Student: The target is a RimJ/RimL family protein N-acetyltransferase from Bacteroidota, or possibly one domain of it: MITLQPFEEEDFQRLISWLDNEELLVQFGGPLFSFPLTSAQLQNYKNDKSRLSFKVISLPDQEVIGHAELFPSDEEKTIKICRVLIGAETKRGQGSGQQVINELLKISFLQLGKEKVELNVYDWNTNAIKCYEKAGFILNANKTSQMVIKGNTWTAVNMSIDKQHWI

The starting design is a 66-residue minibinder: MSKVSKQRLERFKKMSIEEQEAEIEYYEKLLERPIKSGQSDVDDAKAMNEVLEEMREEYEEAKKKQ

How does it sit?

Tutor: All structures and binding effects here are computed with a model, not measured. The binder's first helix meets target F33 and S34, and its second runs from target E22 and E23 to I149 and W154. A loop leads into the third helix, which contacts target P31, K80, R83 and the strand around Y122.

Student: What does Q39L do? Binder Q39, in the loop, rests against target Q27 and hydrogen-bonds to it through the backbone.

Tutor: It is predicted to impair binding. L39 meets target L85 instead, and binder P34 loses target E23 and Q27. The new hydrophobic contact apparently does not repay the rearrangement.

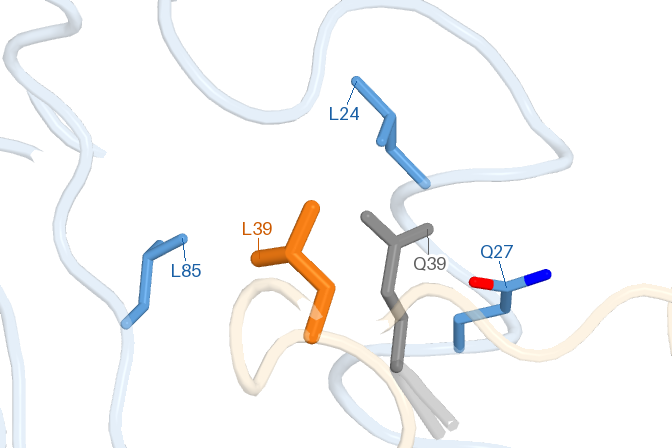
Q39L near target L24, Q27 and L85, with the old binder laid onto the new pose, the old side chain gray, the new one orange and target residues blue. Each close-up shows one of several predicted models, with close polar atoms joined by dashes; some don't hold up in repeat predictions, and the text doesn't count them.

Student: And E28D/A47Y? Binder E28 lies against target I149 and K150, and A47 against P31.

Tutor: The pair is predicted to be very damaging, and the model finds no reliable placement. Aspartate shortens the reach and tyrosine may crowd the proline, but their effects cannot be separated.

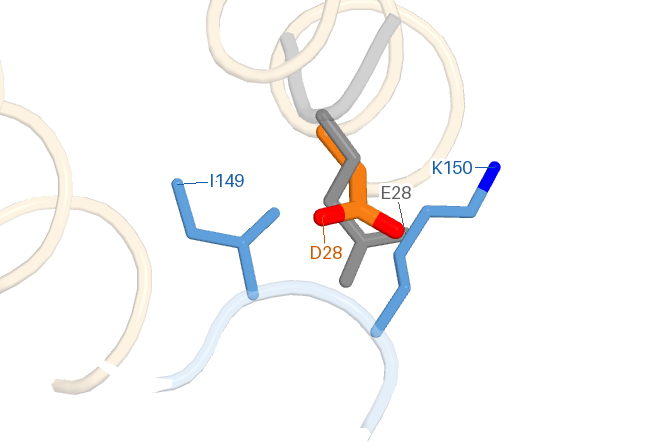
E28D beside target I149 and K150.

Student: Q39F/M48Y puts rings in place of binder Q39, at target Q27, and M48, over target G30 and P31.

Tutor: That is predicted to impair binding severely, leaving the pose uncertain. Losing the glutamine may matter again, or tyrosine's hydroxyl may fit poorly.

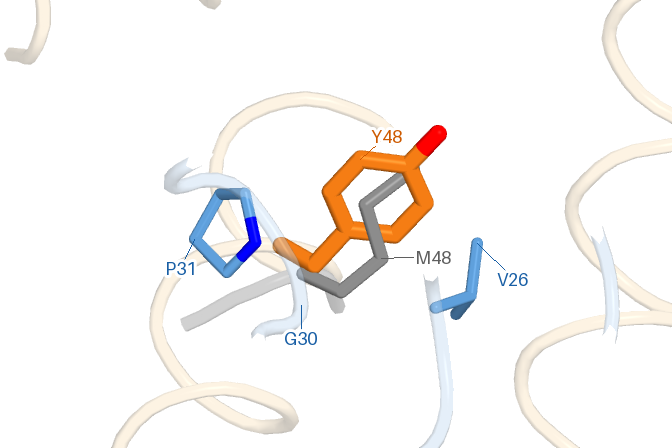
M48Y with target V26, G30 and P31.

Student: What about K36F/S37W? Binder K36 leans on target W154, while S37 only grazes W124.

Tutor: This variant is predicted to be highly damaging, with no dependable bound structure. Adjacent large rings may need more room than the site offers.

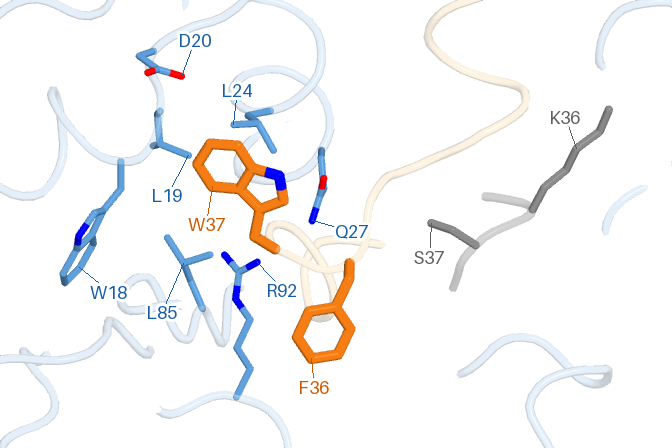
K36F/S37W laid onto the earlier design's pose, with target W18, L19, D20, L24, Q27, L85 and R92.

Student: V42P changes the start of the third helix, where the valine nestles against target N120, V121, Y122 and A156.

Tutor: It is predicted to be tolerated, with no clear gain, so the start remains the running best. Proline keeps the same partners, probably because it is similarly compact and suits a helix's first turn.

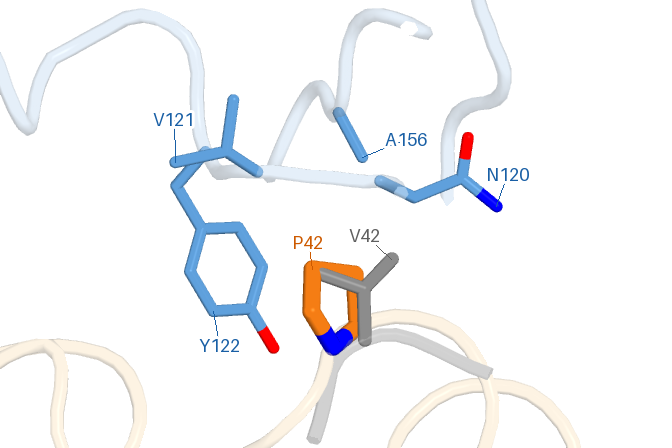
V42P among target N120, V121, Y122 and A156.

Student: How does M48F fare, replacing the methionine over target G30 and P31?

Tutor: Predicted binding is about unchanged, and the substitution is not kept. F48 covers both residues and reaches target V26 too, so there seems to be room for a ring.

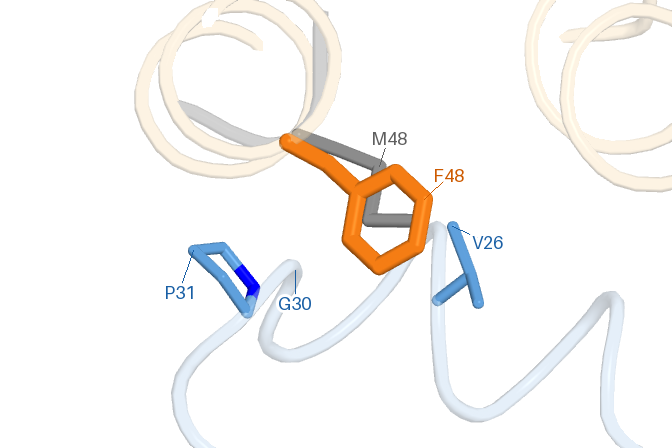
M48F with target V26, G30 and P31.

Student: And A45V, where the binder's alanine touches target M147?

Tutor: It is also predicted to be tolerated without benefit, and is set aside. V45 adds target Q27, but binder R33 loses its salt bridge to target E23, and E32 its hydrogen bond to target N152. Gains and losses may cancel.

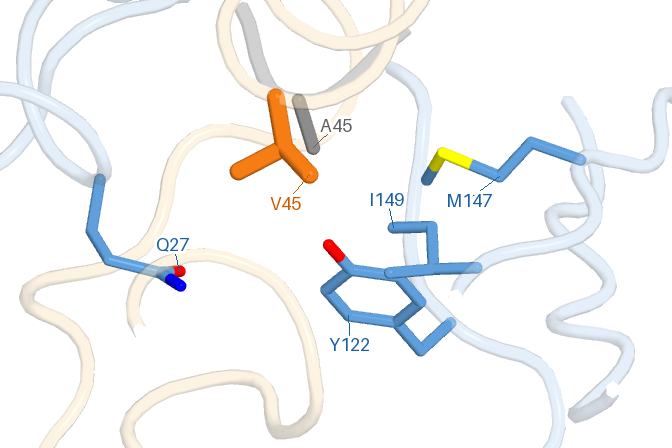
A45V amid target Q27, Y122, M147 and I149.

Student: E28D/I35L alters binder E28, at target I149 and K150, and I35, which lies against target Y122, M147 and W154.

Tutor: Together they are predicted to impair binding. D28 retains only K150, while L35 leaves those partners and just brushes target W124. Both lose nonpolar contact, so either could be responsible.

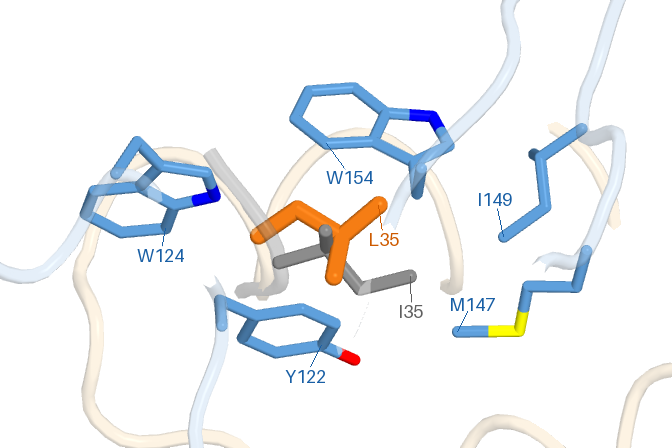
I35L with target Y122, W124, M147, I149 and W154.

Student: What of Y26P/E32K? Binder Y26 hydrogen-bonds to target E22, and E32 to target N152.

Tutor: The variant is predicted to be severely damaging, and its position cannot be trusted. Proline removes the hydroxyl and may disrupt the second helix, while lysine brings positive charge near target K150.

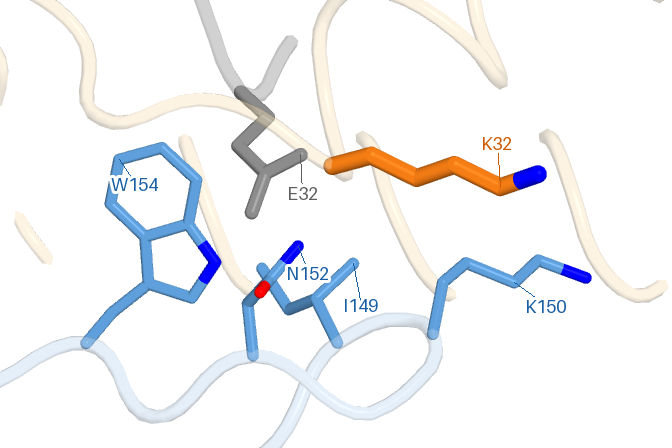
E32K near target I149, K150, N152 and W154.

Student: In R8F/Y27S, the original R8 hydrogen-bonds to the backbone of target F33, and Y27 to target E22.

Tutor: This is predicted to impair binding greatly. Neither new residue keeps a lasting hold on the target. Phenylalanine's ring cannot donate arginine's hydrogen bond, and serine is probably too short to replace tyrosine.

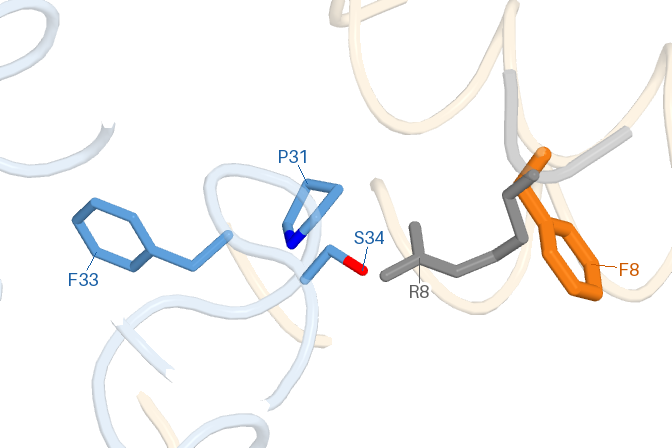
R8F with target P31, F33 and S34.

Student: What happens with K36E/A45V, changing the lysine at target W154 and the alanine at target M147?

Tutor: The pair is predicted to improve binding and becomes the running best. E36 lies against target W124, and V45 spans target Q27 and M147. Since A45V alone is neutral, K36E probably contributes, by itself or in concert with the valine. The contacts do not show why the charge reversal would help.

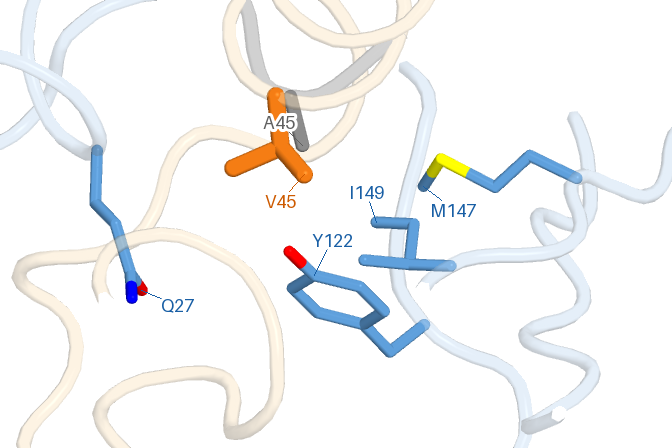
A45V, within K36E/A45V, beside target Q27, Y122, M147 and I149.

Student: On that background, D43E lengthens a binder residue that forms a salt bridge with target K80 and a hydrogen bond with N120.

Tutor: It is predicted to be damaging. Both bonds survive, but the close fit against N120 goes, and neighbouring binder V42 loses target A156. The extra carbon may nudge the helix off the strands.

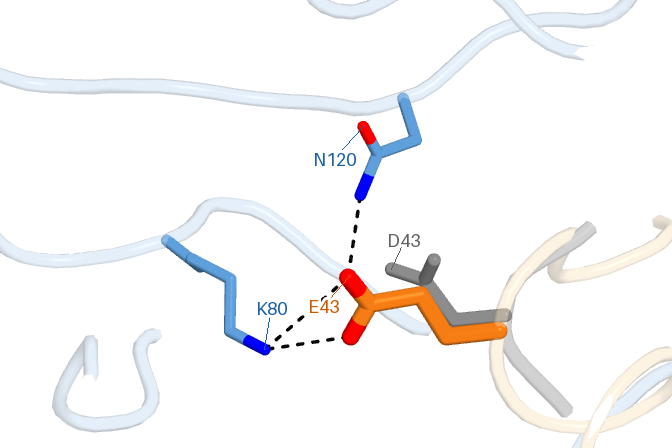
D43E with target K80 and N120.

Student: And L30D/E36D? Binder L30 sits against target E22 and E23, with a backbone hydrogen bond to Q27, and E36 touches target W124.

Tutor: The substitutions are predicted to impair binding sharply, and no convincing pose emerges. D30 would put an acid beside target acids, a plausible repulsion, though the shorter side chain at 36 may also cost something.

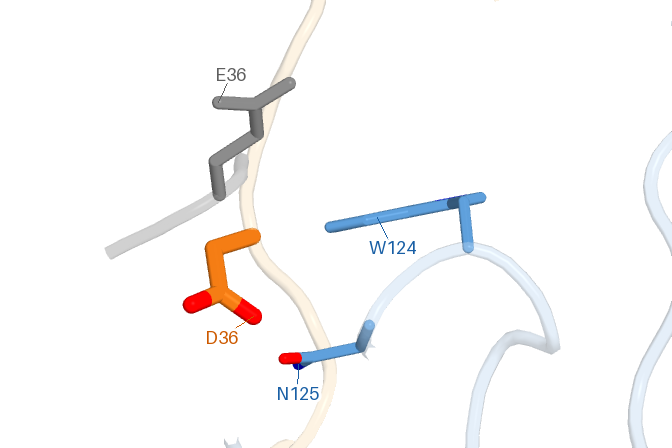
E36D near target W124 and N125, with the variant laid onto the earlier design's pose.

Student: E32R replaces a glutamate that, in the running best, forms a salt bridge with target K150.

Tutor: That is predicted to be damaging. The bridge disappears, leaving a backbone hydrogen bond with target W154. Positive charge seems ill suited beside the lysine, consistent with the earlier variant containing E32K.

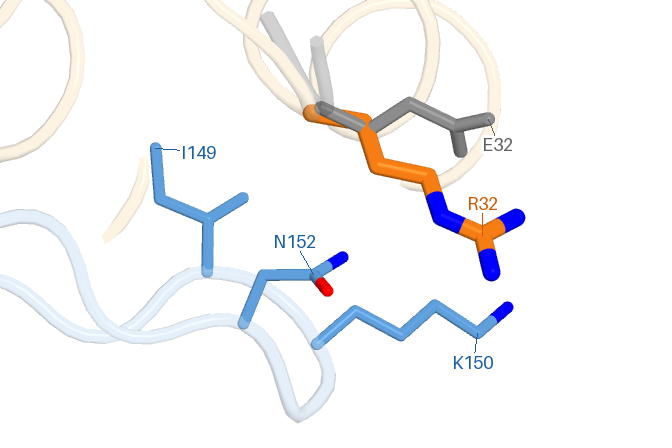
E32R with target I149, K150 and N152.

Student: What about S5D? That serine in the first helix makes only glancing contact with target P31.

Tutor: It is predicted to impair binding markedly. D5 presses against P31, and binder Y27 loses its hydrogen bond to target E22. Holding a charge against a nonpolar ring may be costly, as it sheds water without gaining a partner.

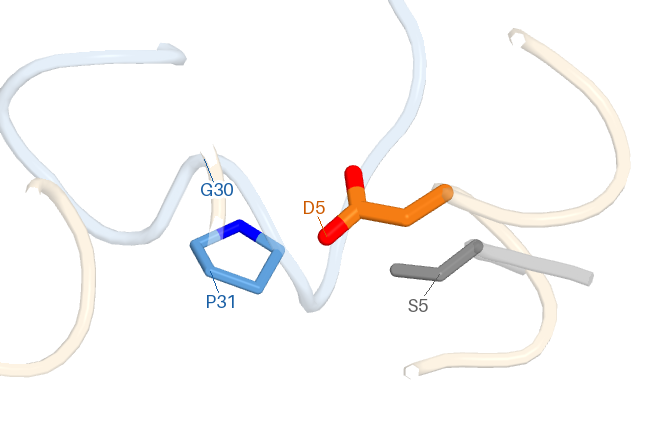
S5D beside target G30 and P31.

Student: How about I35S/M48R? In the running best, binder I35 contacts target E23, L24 and Q27, and M48 covers target V26, G30 and P31.

Tutor: This variant is predicted to be very damaging, with no credible placement. Serine gives up hydrophobic bulk and arginine brings charge to a nonpolar patch; either could explain it.

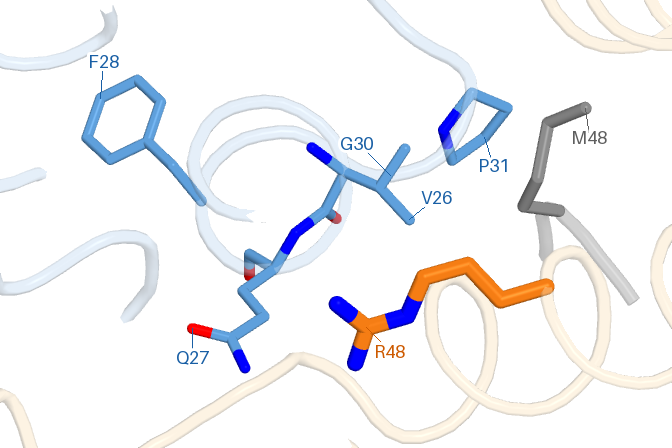
M48R with target V26, Q27, F28, G30 and P31.

Student: P34V replaces a proline late in the second helix, now lying against target Y122, W124 and W154.

Tutor: It is predicted to be advantageous and joins K36E/A45V in the running best. V34 faces target V26 and Q27 instead, and binder E28 regains target I149. Valine restores a backbone NH, which may let this end of the helix settle better.

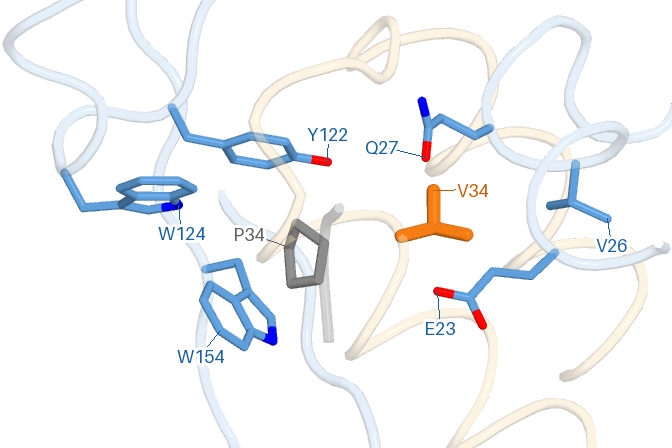
P34V with target E23, V26, Q27, Y122, W124 and W154.

Student: And V42P/M48F together? Binder V42 still meets target N120, V121, Y122 and A156, while M48 now touches only P31.

Tutor: The combination is predicted to improve binding and is kept. P42 holds the same partners, and F48 covers target V26, G30 and P31. The ring may restore coverage that methionine has lost, but each substitution is neutral on the starting design, so the gain could come from the pairing or the changed background.

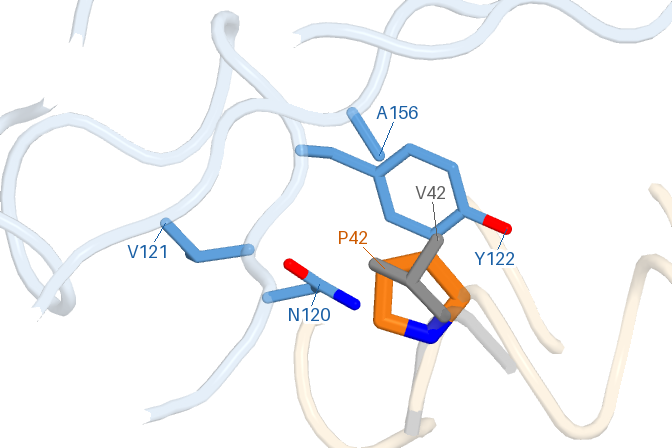
V42P, within V42P/M48F, against target N120, V121, Y122 and A156.

Student: Which design is best overall?

Tutor: The one carrying P34V/K36E/V42P/A45V/M48F, whose interface is confidently modelled and whose predicted binding is far better than the start's: MSKVSKQRLERFKKMSIEEQEAEIEYYEKLLERVIESGQSDPDDVKAFNEVLEEMREEYEEAKKKQ

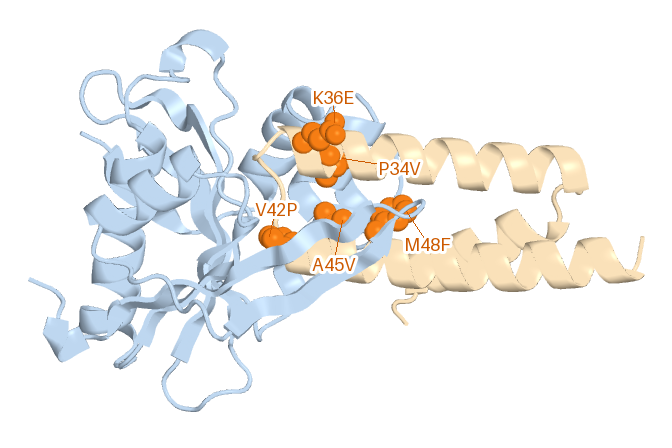
The whole final complex, with the target pale blue, the binder pale orange and side chains that differ from the start as orange spheres.

Student: So what does this target want from a binder?

Tutor: The predictions favor nonpolar side chains fitted to each patch: binder V34 at target V26 and Q27, I35 at Y122 and W154, a compact valine or proline at 42 against the strands, V45 at M147, and F48 over V26, G30 and P31.

Around these, they favor acids facing the target's basic residues: binder E32 at K150, the short D43 at K80, and D44 at R83. Binder R8, Y26 and Y27 supply hydrogen-bond donors near target E22 and F33, while R33 pairs with E23. They also favor glutamine at 39 and, alongside V45, glutamate at 36.

They disfavor aspartate at 5, arginine at 32, a longer acid at 43, leucine at 39 and proline at 34. With less certainty, since the evidence comes from paired substitutions, they argue against an acid at 30, a shorter acid at 28, charge at 48, replacing I35, and bulky rings at both 36 and 37.